Biochemist: The target is a plasmid stabilization protein from Pseudomonadota, or possibly one domain of it: MRVRLSRRAETDLIEITDFIALDNSERASEFEDGLLEHAHKIAQAPLGYVERPELKKGIRSCAHGAYVIFFTIDDQGVRIERILHGARDLGSSRDSVAPRTSDAELL

The starting binder is a nanobody: QVQLVESVGGLVQPGDSLRLSCAASGPLFNYLAMAWFRQVPGKEREFVSHISSSGRTYYADSVEGRFTISRDSAKRTVYLQMNTLAPEDTAAYYCAAAFDLDYDLTDPSEYDSWGQGTLVTVSS

Structure prediction before any mutation:
């Protein structure tokens, strides 16, 4: 499948790489290249990634280091929607299994 | 879906201030854009203010300079500080939330979660 970035995801990537570049410009370029390579890997089997319907229907996610790549799938391929810091309980490649307050209330 | 609970509104006089809050349930708050809309009976919901997940703020022209939106990640709460209230600000105020994506932030259909609404009345 083809891969493209949303406008918000392009802005996310610029902000992340600008932040890294304050410390090390080579590491910022490596992050960008690594992120784009990972996005192409996602496009090889995008339906194999965890759905995040609690955020929005059709959103899937994949961990990328300390960040999470959020994406959708349409007739043109994979669209990277956001690249966000996965701080706290969502910083790993797995979601927490502990019940959330909202989930408990909906049962 | 995120559950949203607005604070109690109120009856105030012209020129008064009032602060609304909206508490969000669950751990997703830091991924959400939050907004306030208002509605007068017989009219469509009107955009008031928006705050992105990163804290960027946007205001309808009719409230810019008088209203301030803010968020508190520790309390999972968004606030609307309403200053210099006028009779035209009388409405039911609704808190709304959506995963912070590239969409028309003023369009109510872009928001997936809504509070029950809270009435603000500014006496004439």

How does it sit, numbering each chain sequentially rather than by an antibody scheme?

Structural biologist: All structures and binding effects here are computed, with none measured in a laboratory. In the binder's CDR1 loop, Leu28 rests against target Glu54 and Leu55, and Tyr31 against Leu55, Phe70, Leu84 and Leu90. Arg56 in CDR2 pairs with target Glu15. In CDR3, Phe99 lies against target Leu55, Lys56, Ile59 and Phe70. Binder residues 100 to 102 run past target Arg8, Glu81 and Arg82, and binder Asp112 pairs with Lys56.

Biochemist: What does Leu32Phe do in CDR1?

Structural biologist: Predicted binding is stronger, making this the current lead. Leu32 has no consistent target contact, whereas the longer phenylalanine reaches target Leu55, plausibly burying more hydrophobic surface. The binder also shifts: its Leu101 meets target Arg82, its Tyr103 hydrogen-bonds to Lys56, and its Asp100 loses a salt bridge to Arg82.

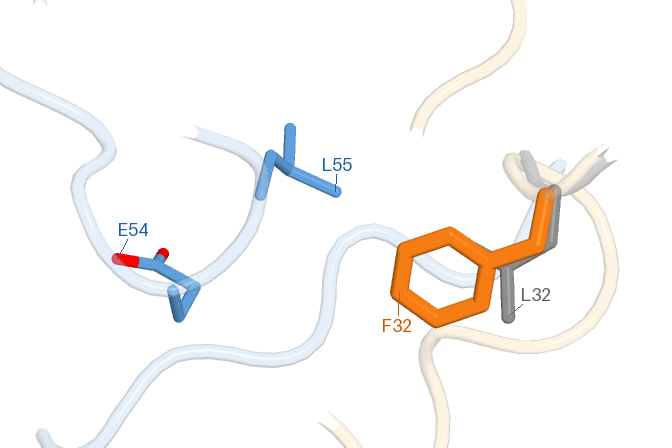
Leu32Phe near target Glu54 and Leu55, with the old side chain gray, the new one orange and target residues blue. Here and below, any dashes link polar atoms that lie close in one sampled model; the discussion ignores those that don't recur across predictions.

Biochemist: Keeping Phe32, what about Asp112Gln in CDR3?

Structural biologist: That gives a predicted loss. Aspartate forms a salt bridge with target Lys56, while neutral glutamine only grazes Leu55 and Lys56. The charge seems to matter.

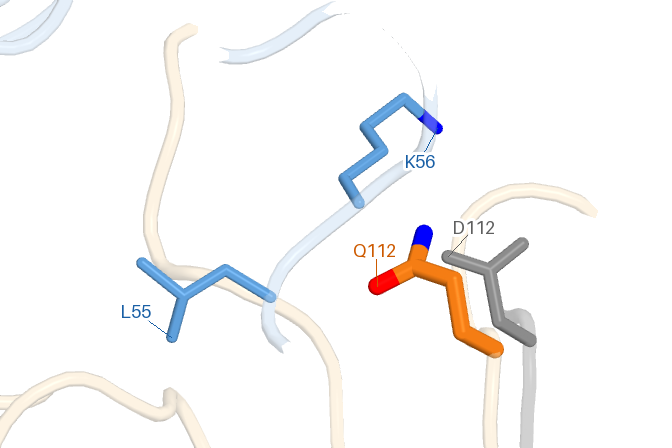
Asp112Gln with target Leu55 and Lys56.

Biochemist: And Phe99Ile, also in CDR3?

Structural biologist: Predicted binding is much weaker, and the candidate cannot be placed reliably. Phe99 spans target Leu55, Lys56, Ile59 and Phe70. Isoleucine is hydrophobic too, but its shorter, branched shape probably cannot cover that patch.

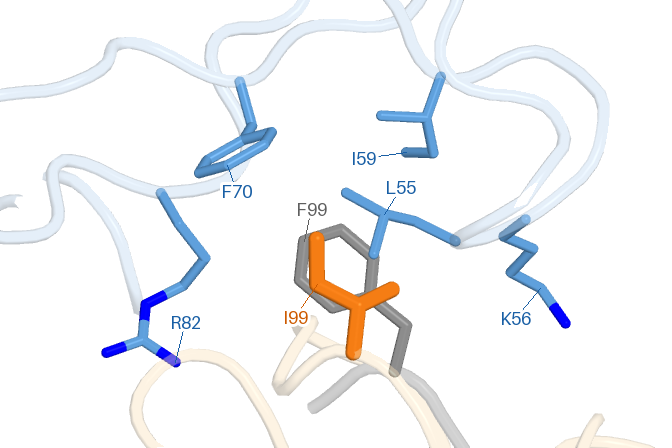
Phe99Ile with target Leu55, Lys56, Ile59 and Phe70.

Biochemist: How does Phe99His compare with the current lead?

Structural biologist: It brings a large predicted loss, with no dependable binding geometry. Histidine keeps a flat ring, but a smaller, more polar one, which may suit target Leu55, Ile59 and Phe70 poorly.

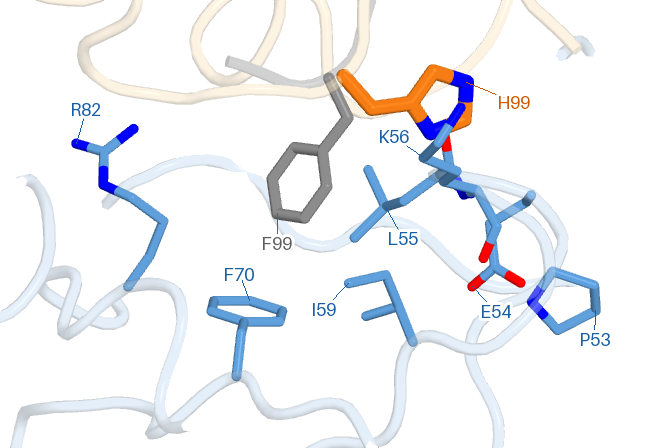
Phe99His laid onto the earlier design's pose, near target Leu55, Ile59 and Phe70.

Biochemist: Further along CDR3, what happens with Tyr103Phe?

Structural biologist: There is a predicted gain, so Phe103 joins Phe32 in the current lead. Tyr103 touches and hydrogen-bonds to target Lys56, yet phenylalanine makes no lasting contact. The benefit may be indirect, because the binder repositions and its Asp100 regains the Arg82 salt bridge. Binder Leu101 leaves Arg82, settles against Lys56 and forms a backbone hydrogen bond to Arg8.

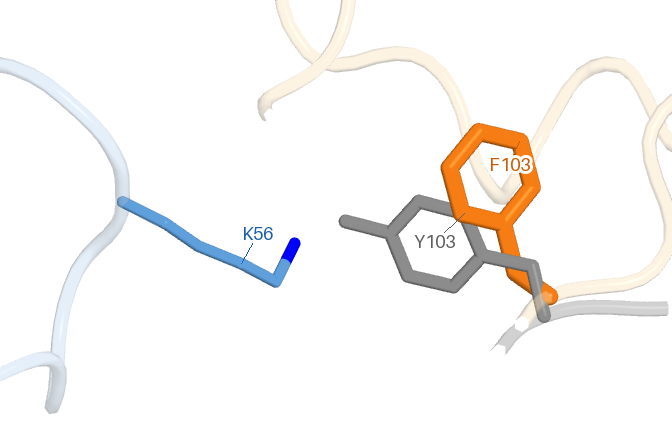
Tyr103Phe with target Lys56.

Biochemist: Back in CDR1, what does Tyr31Met give?

Structural biologist: Much weaker predicted binding. Tyrosine lies against target Leu55, Phe70 and Leu84, and methionine keeps Leu55 and Phe70 but trades Leu84 for Leu90. The binder moves, losing the Asp100 salt bridge to Arg82 and the Leu101 backbone bond to Arg8. A rigid ring may help hold this arrangement.

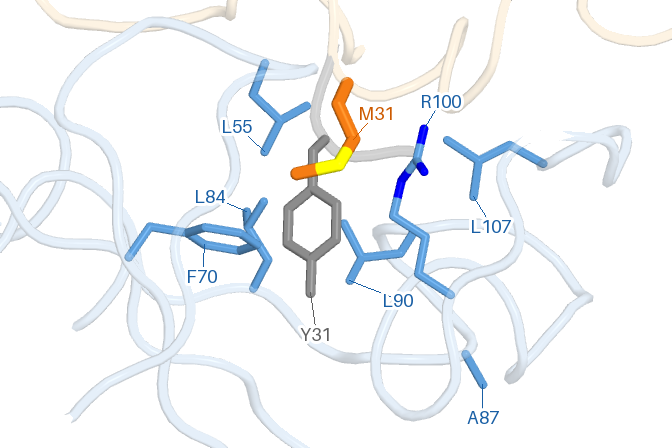
Tyr31Met with target Leu55, Phe70, Leu84 and Leu90.

Biochemist: What about Asp100Met in CDR3?

Structural biologist: The predicted loss is large, and the binder's placement becomes uncertain. Asp100 forms salt bridges with target Arg8 and Arg82, plus a backbone hydrogen bond to Arg82. Methionine offers those arginines no countercharge, which is the likely cost.

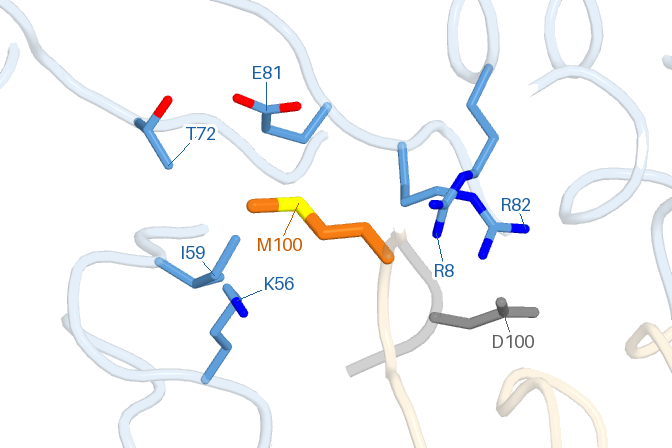
Asp100Met with target Arg8 and Arg82.

Biochemist: How does Tyr31Arg fare?

Structural biologist: Predicted binding is far weaker, with no trustworthy arrangement to inspect. The change replaces a ring with a positive charge beside target Leu55, Phe70 and Leu84, hydrophobic neighbours that would presumably compensate poorly for the water it sheds.

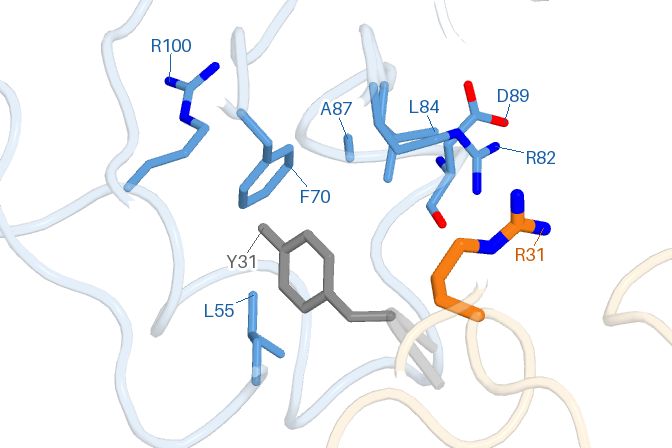
Tyr31Arg with target Leu55, Phe70 and Leu84.

Biochemist: And Leu28Pro, earlier in CDR1?

Structural biologist: Predicted binding is stronger, and the current lead takes on Pro28. Leucine touches target Glu54 and Leu55, while proline rests against Asp89 in a shifted complex. Binder Pro27 takes over the Glu54 contact, and binder Asn30 meets target Arg88, adding a backbone hydrogen bond. Proline restricts the backbone, so it may favor a loop shape that fits here.

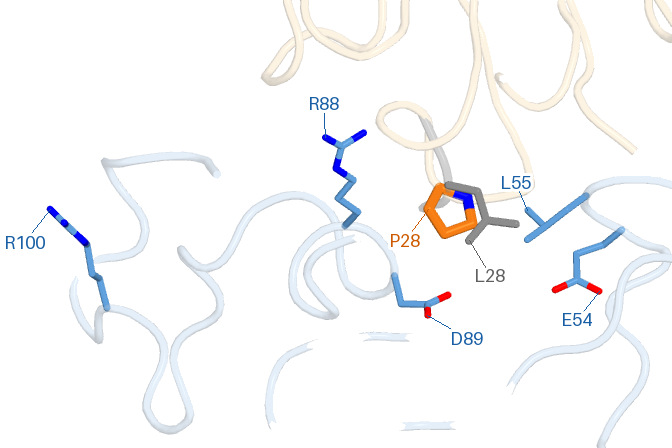
Leu28Pro with target Glu54, Leu55, Arg88 and Asp89.

Biochemist: From there, what does Pro28Arg do?

Structural biologist: It gives a predicted loss. Arginine exchanges the contact with target Asp89 for one with Leu55, and brings its charge close to target Arg52. Binder Pro27 leaves Glu54, and Tyr31 loses the hydrogen bond it makes to Asp89 in the current lead. Repulsion and a looser loop could both contribute.

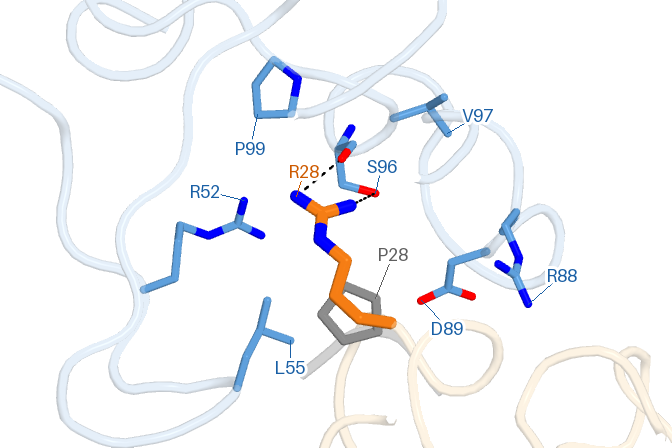
Pro28Arg with target Arg52, Leu55 and Asp89.

Biochemist: What happens with Phe99Tyr?

Structural biologist: Predicted binding is much weaker, and no convincing complex emerges. Tyrosine adds only a hydroxyl, so I infer that the site formed by target Leu55, Lys56, Ile59 and Phe70 lacks room or a hydrogen-bonding partner for it.

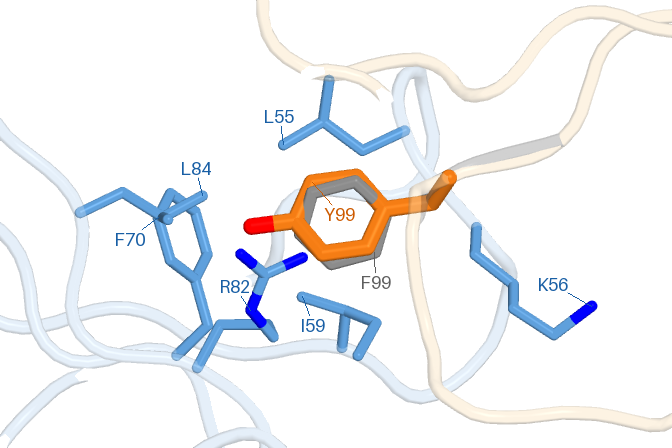
Phe99Tyr laid onto the earlier design's pose, near target Leu55, Lys56, Ile59 and Phe70.

Biochemist: And the reverse exchange in CDR1, Tyr31Phe?

Structural biologist: Predicted binding is weaker. In the current lead, Tyr31 touches target Leu55, Phe70, Leu84, Arg88 and Asp89, and hydrogen-bonds to Asp89. Phenylalanine keeps all those neighbours but loses the bond, suggesting that the hydroxyl is useful here.

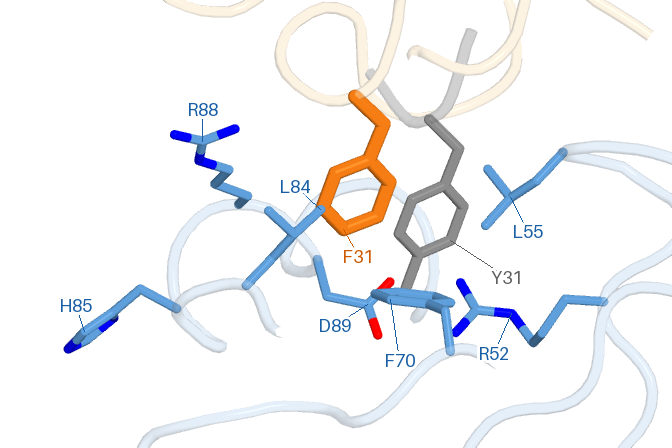
Tyr31Phe with target Leu55, Phe70, Leu84, Arg88 and Asp89.

Biochemist: What about Tyr31Ser?

Structural biologist: That is a large predicted loss. Serine has a hydroxyl but little reach, and merely brushes target Leu55, Leu84 and Arg88. As the binder shifts, its Phe99 leaves Lys56 and its Leu101 loses the backbone bond to Arg8. Tyrosine's bulk apparently supports CDR3 contacts too.

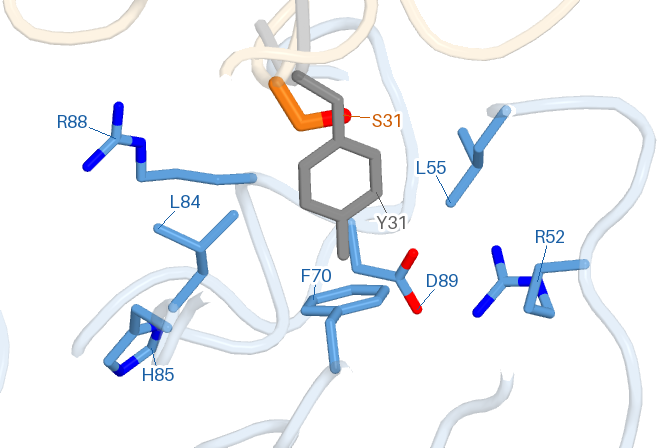
Tyr31Ser with target Leu55, Leu84 and Arg88.

Biochemist: How does Asp112Arg turn out?

Structural biologist: Predicted binding is far weaker. The salt bridge to target Lys56 disappears, and arginine only skims Pro53, Lys56 and Lys57. Binder Tyr31 also loses its bond to Asp89, and Leu101 its contact with Glu81. Together with the glutamine result, this suggests the lysine-bearing loop prefers a negative partner.

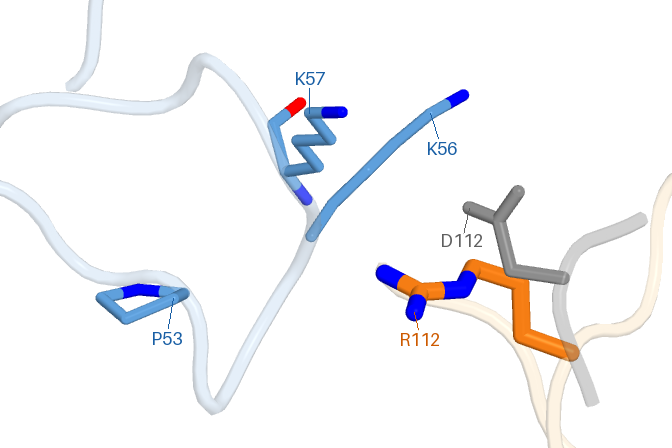
Asp112Arg with target Pro53, Lys56 and Lys57.

Biochemist: What does Leu101Pro do in CDR3?

Structural biologist: It causes a large predicted loss. The backbone hydrogen bond to target Arg8 survives, but leucine's contacts with Lys56 and Glu81 go, as does the salt bridge from binder Asp112 to Lys56. Leucine may help position that lysine, which compact proline does not reach.

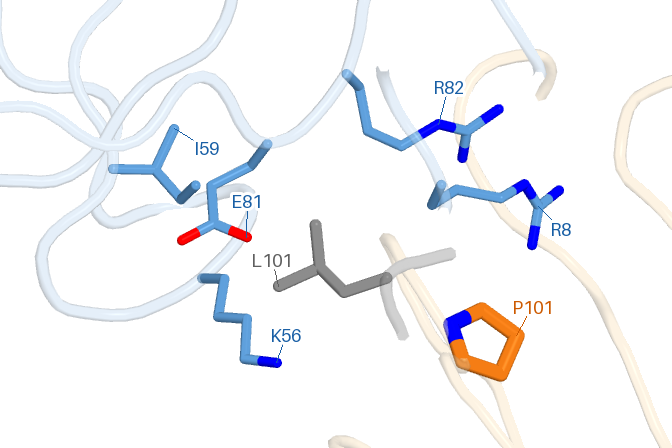
Leu101Pro with target Arg8, Lys56 and Glu81.

Biochemist: And Asp100Glu?

Structural biologist: Predicted binding is weaker. Glutamate keeps the salt bridge to target Arg8 and the backbone bond to Arg82, but loses the Arg82 salt bridge. Binder Leu101 also loses its bond to Arg8, and Asp102 no longer rests against that arginine. The extra methylene probably misplaces the charge.

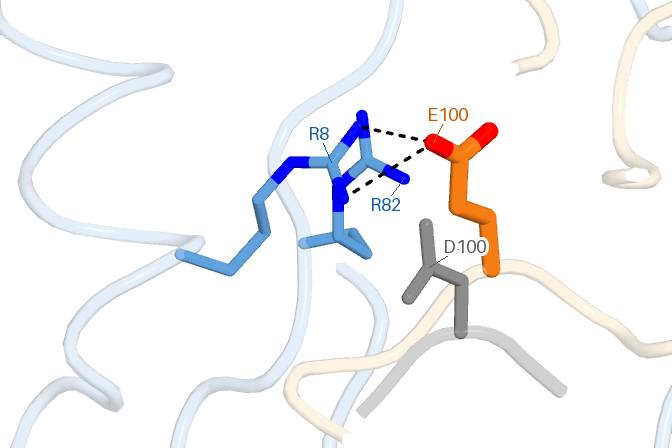
Asp100Glu with target Arg8 and Arg82.

Biochemist: What comes of Phe99Arg?

Structural biologist: A large predicted loss, with the binder's position unresolved. A positive side chain would sit near target Lys56 and the hydrophobic Leu55, Ile59 and Phe70, probably a poor match for either kind of neighbour.

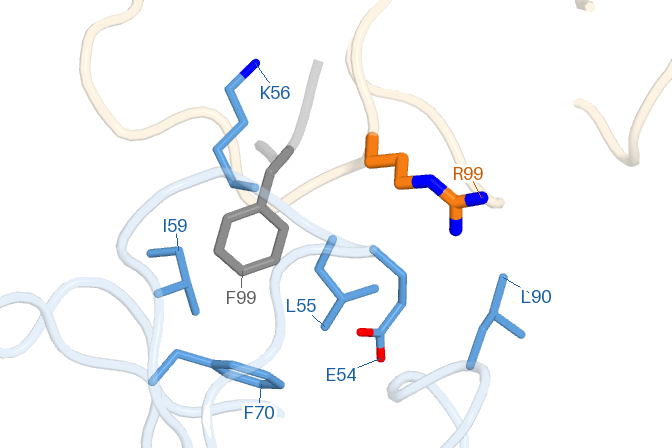
Phe99Arg with target Leu55, Lys56, Ile59 and Phe70.

Biochemist: How about Phe99Thr?

Structural biologist: Predicted binding is much weaker, again without a reliable placement. Small, polar threonine would likely leave much of the surface around target Leu55, Ile59 and Phe70 uncovered.

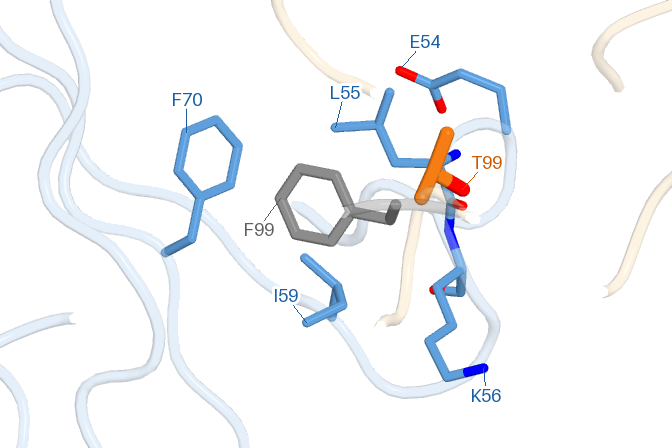
Phe99Thr laid onto the earlier design's pose, near target Leu55, Ile59 and Phe70.

Biochemist: What does Tyr31Met do now that Pro28 is present?

Structural biologist: It gives a predicted loss, though a milder one than before. Methionine keeps tyrosine's contacts with target Leu55, Phe70, Leu84, Arg88 and Asp89, but lacks the hydrogen bond to Asp89, and binder Asn30 no longer rests against Arg88. The reshaped loop may accommodate methionine more easily, so a change's cost can depend on its surroundings.

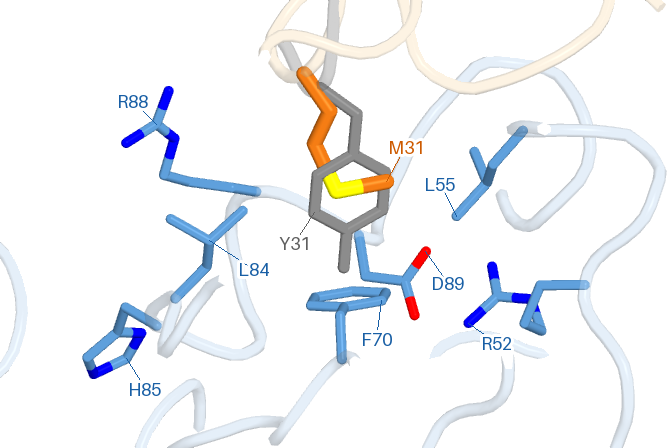
Tyr31Met with target Leu55, Phe70, Leu84, Arg88 and Asp89.

Biochemist: Which design is best overall?

Structural biologist: Leu28Pro + Leu32Phe + Tyr103Phe, with a confidently modelled interface and much stronger predicted binding than the start.

Its sequence is: QVQLVESVGGLVQPGDSLRLSCAASGPPFNYFAMAWFRQVPGKEREFVSHISSSGRTYYADSVEGRFTISRDSAKRTVYLQMNTLAPEDTAAYYCAAAFDLDFDLTDPSEYDSWGQGTLVTVSS

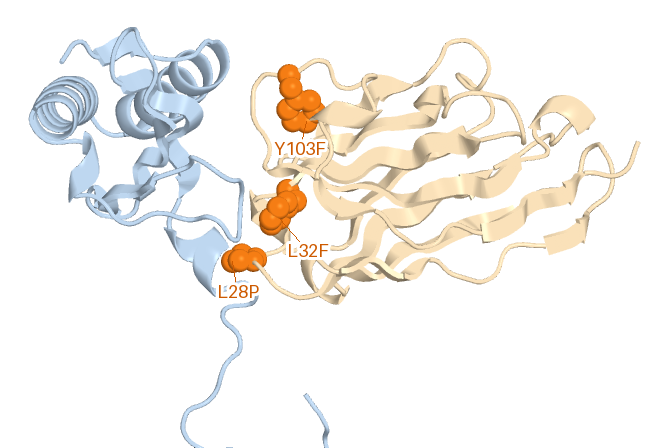
The whole final complex, with the target pale blue, the binder pale orange and side chains that differ from the start as orange spheres.

Biochemist: So what does this target want from a binder?

Structural biologist: The predictions favor aromatic rings over the hydrophobic patch around target Leu55 and Phe70: phenylalanine at binder positions 99 and 32, and tyrosine at 31, whose hydroxyl reaches Asp89. Around that patch, they favor short acidic side chains, with Asp100 facing target Arg8 and Arg82 and Asp112 facing Lys56, supported by Leu101. Pro28 and Phe103 seem to help through loop shape and positioning. In the final model, binder Asn30 and Ser53 also hydrogen-bond to target Arg88, and Asp102 pairs with Arg7, though no change tests these directly.

The predictions disfavor arginine at 28, 31, 99 or 112, removing the charge at 100 or 112, proline at 101, and smaller or more polar replacements for Phe99. Even close substitutes, such as tyrosine at 99, phenylalanine at 31 or glutamate at 100, weaken predicted binding.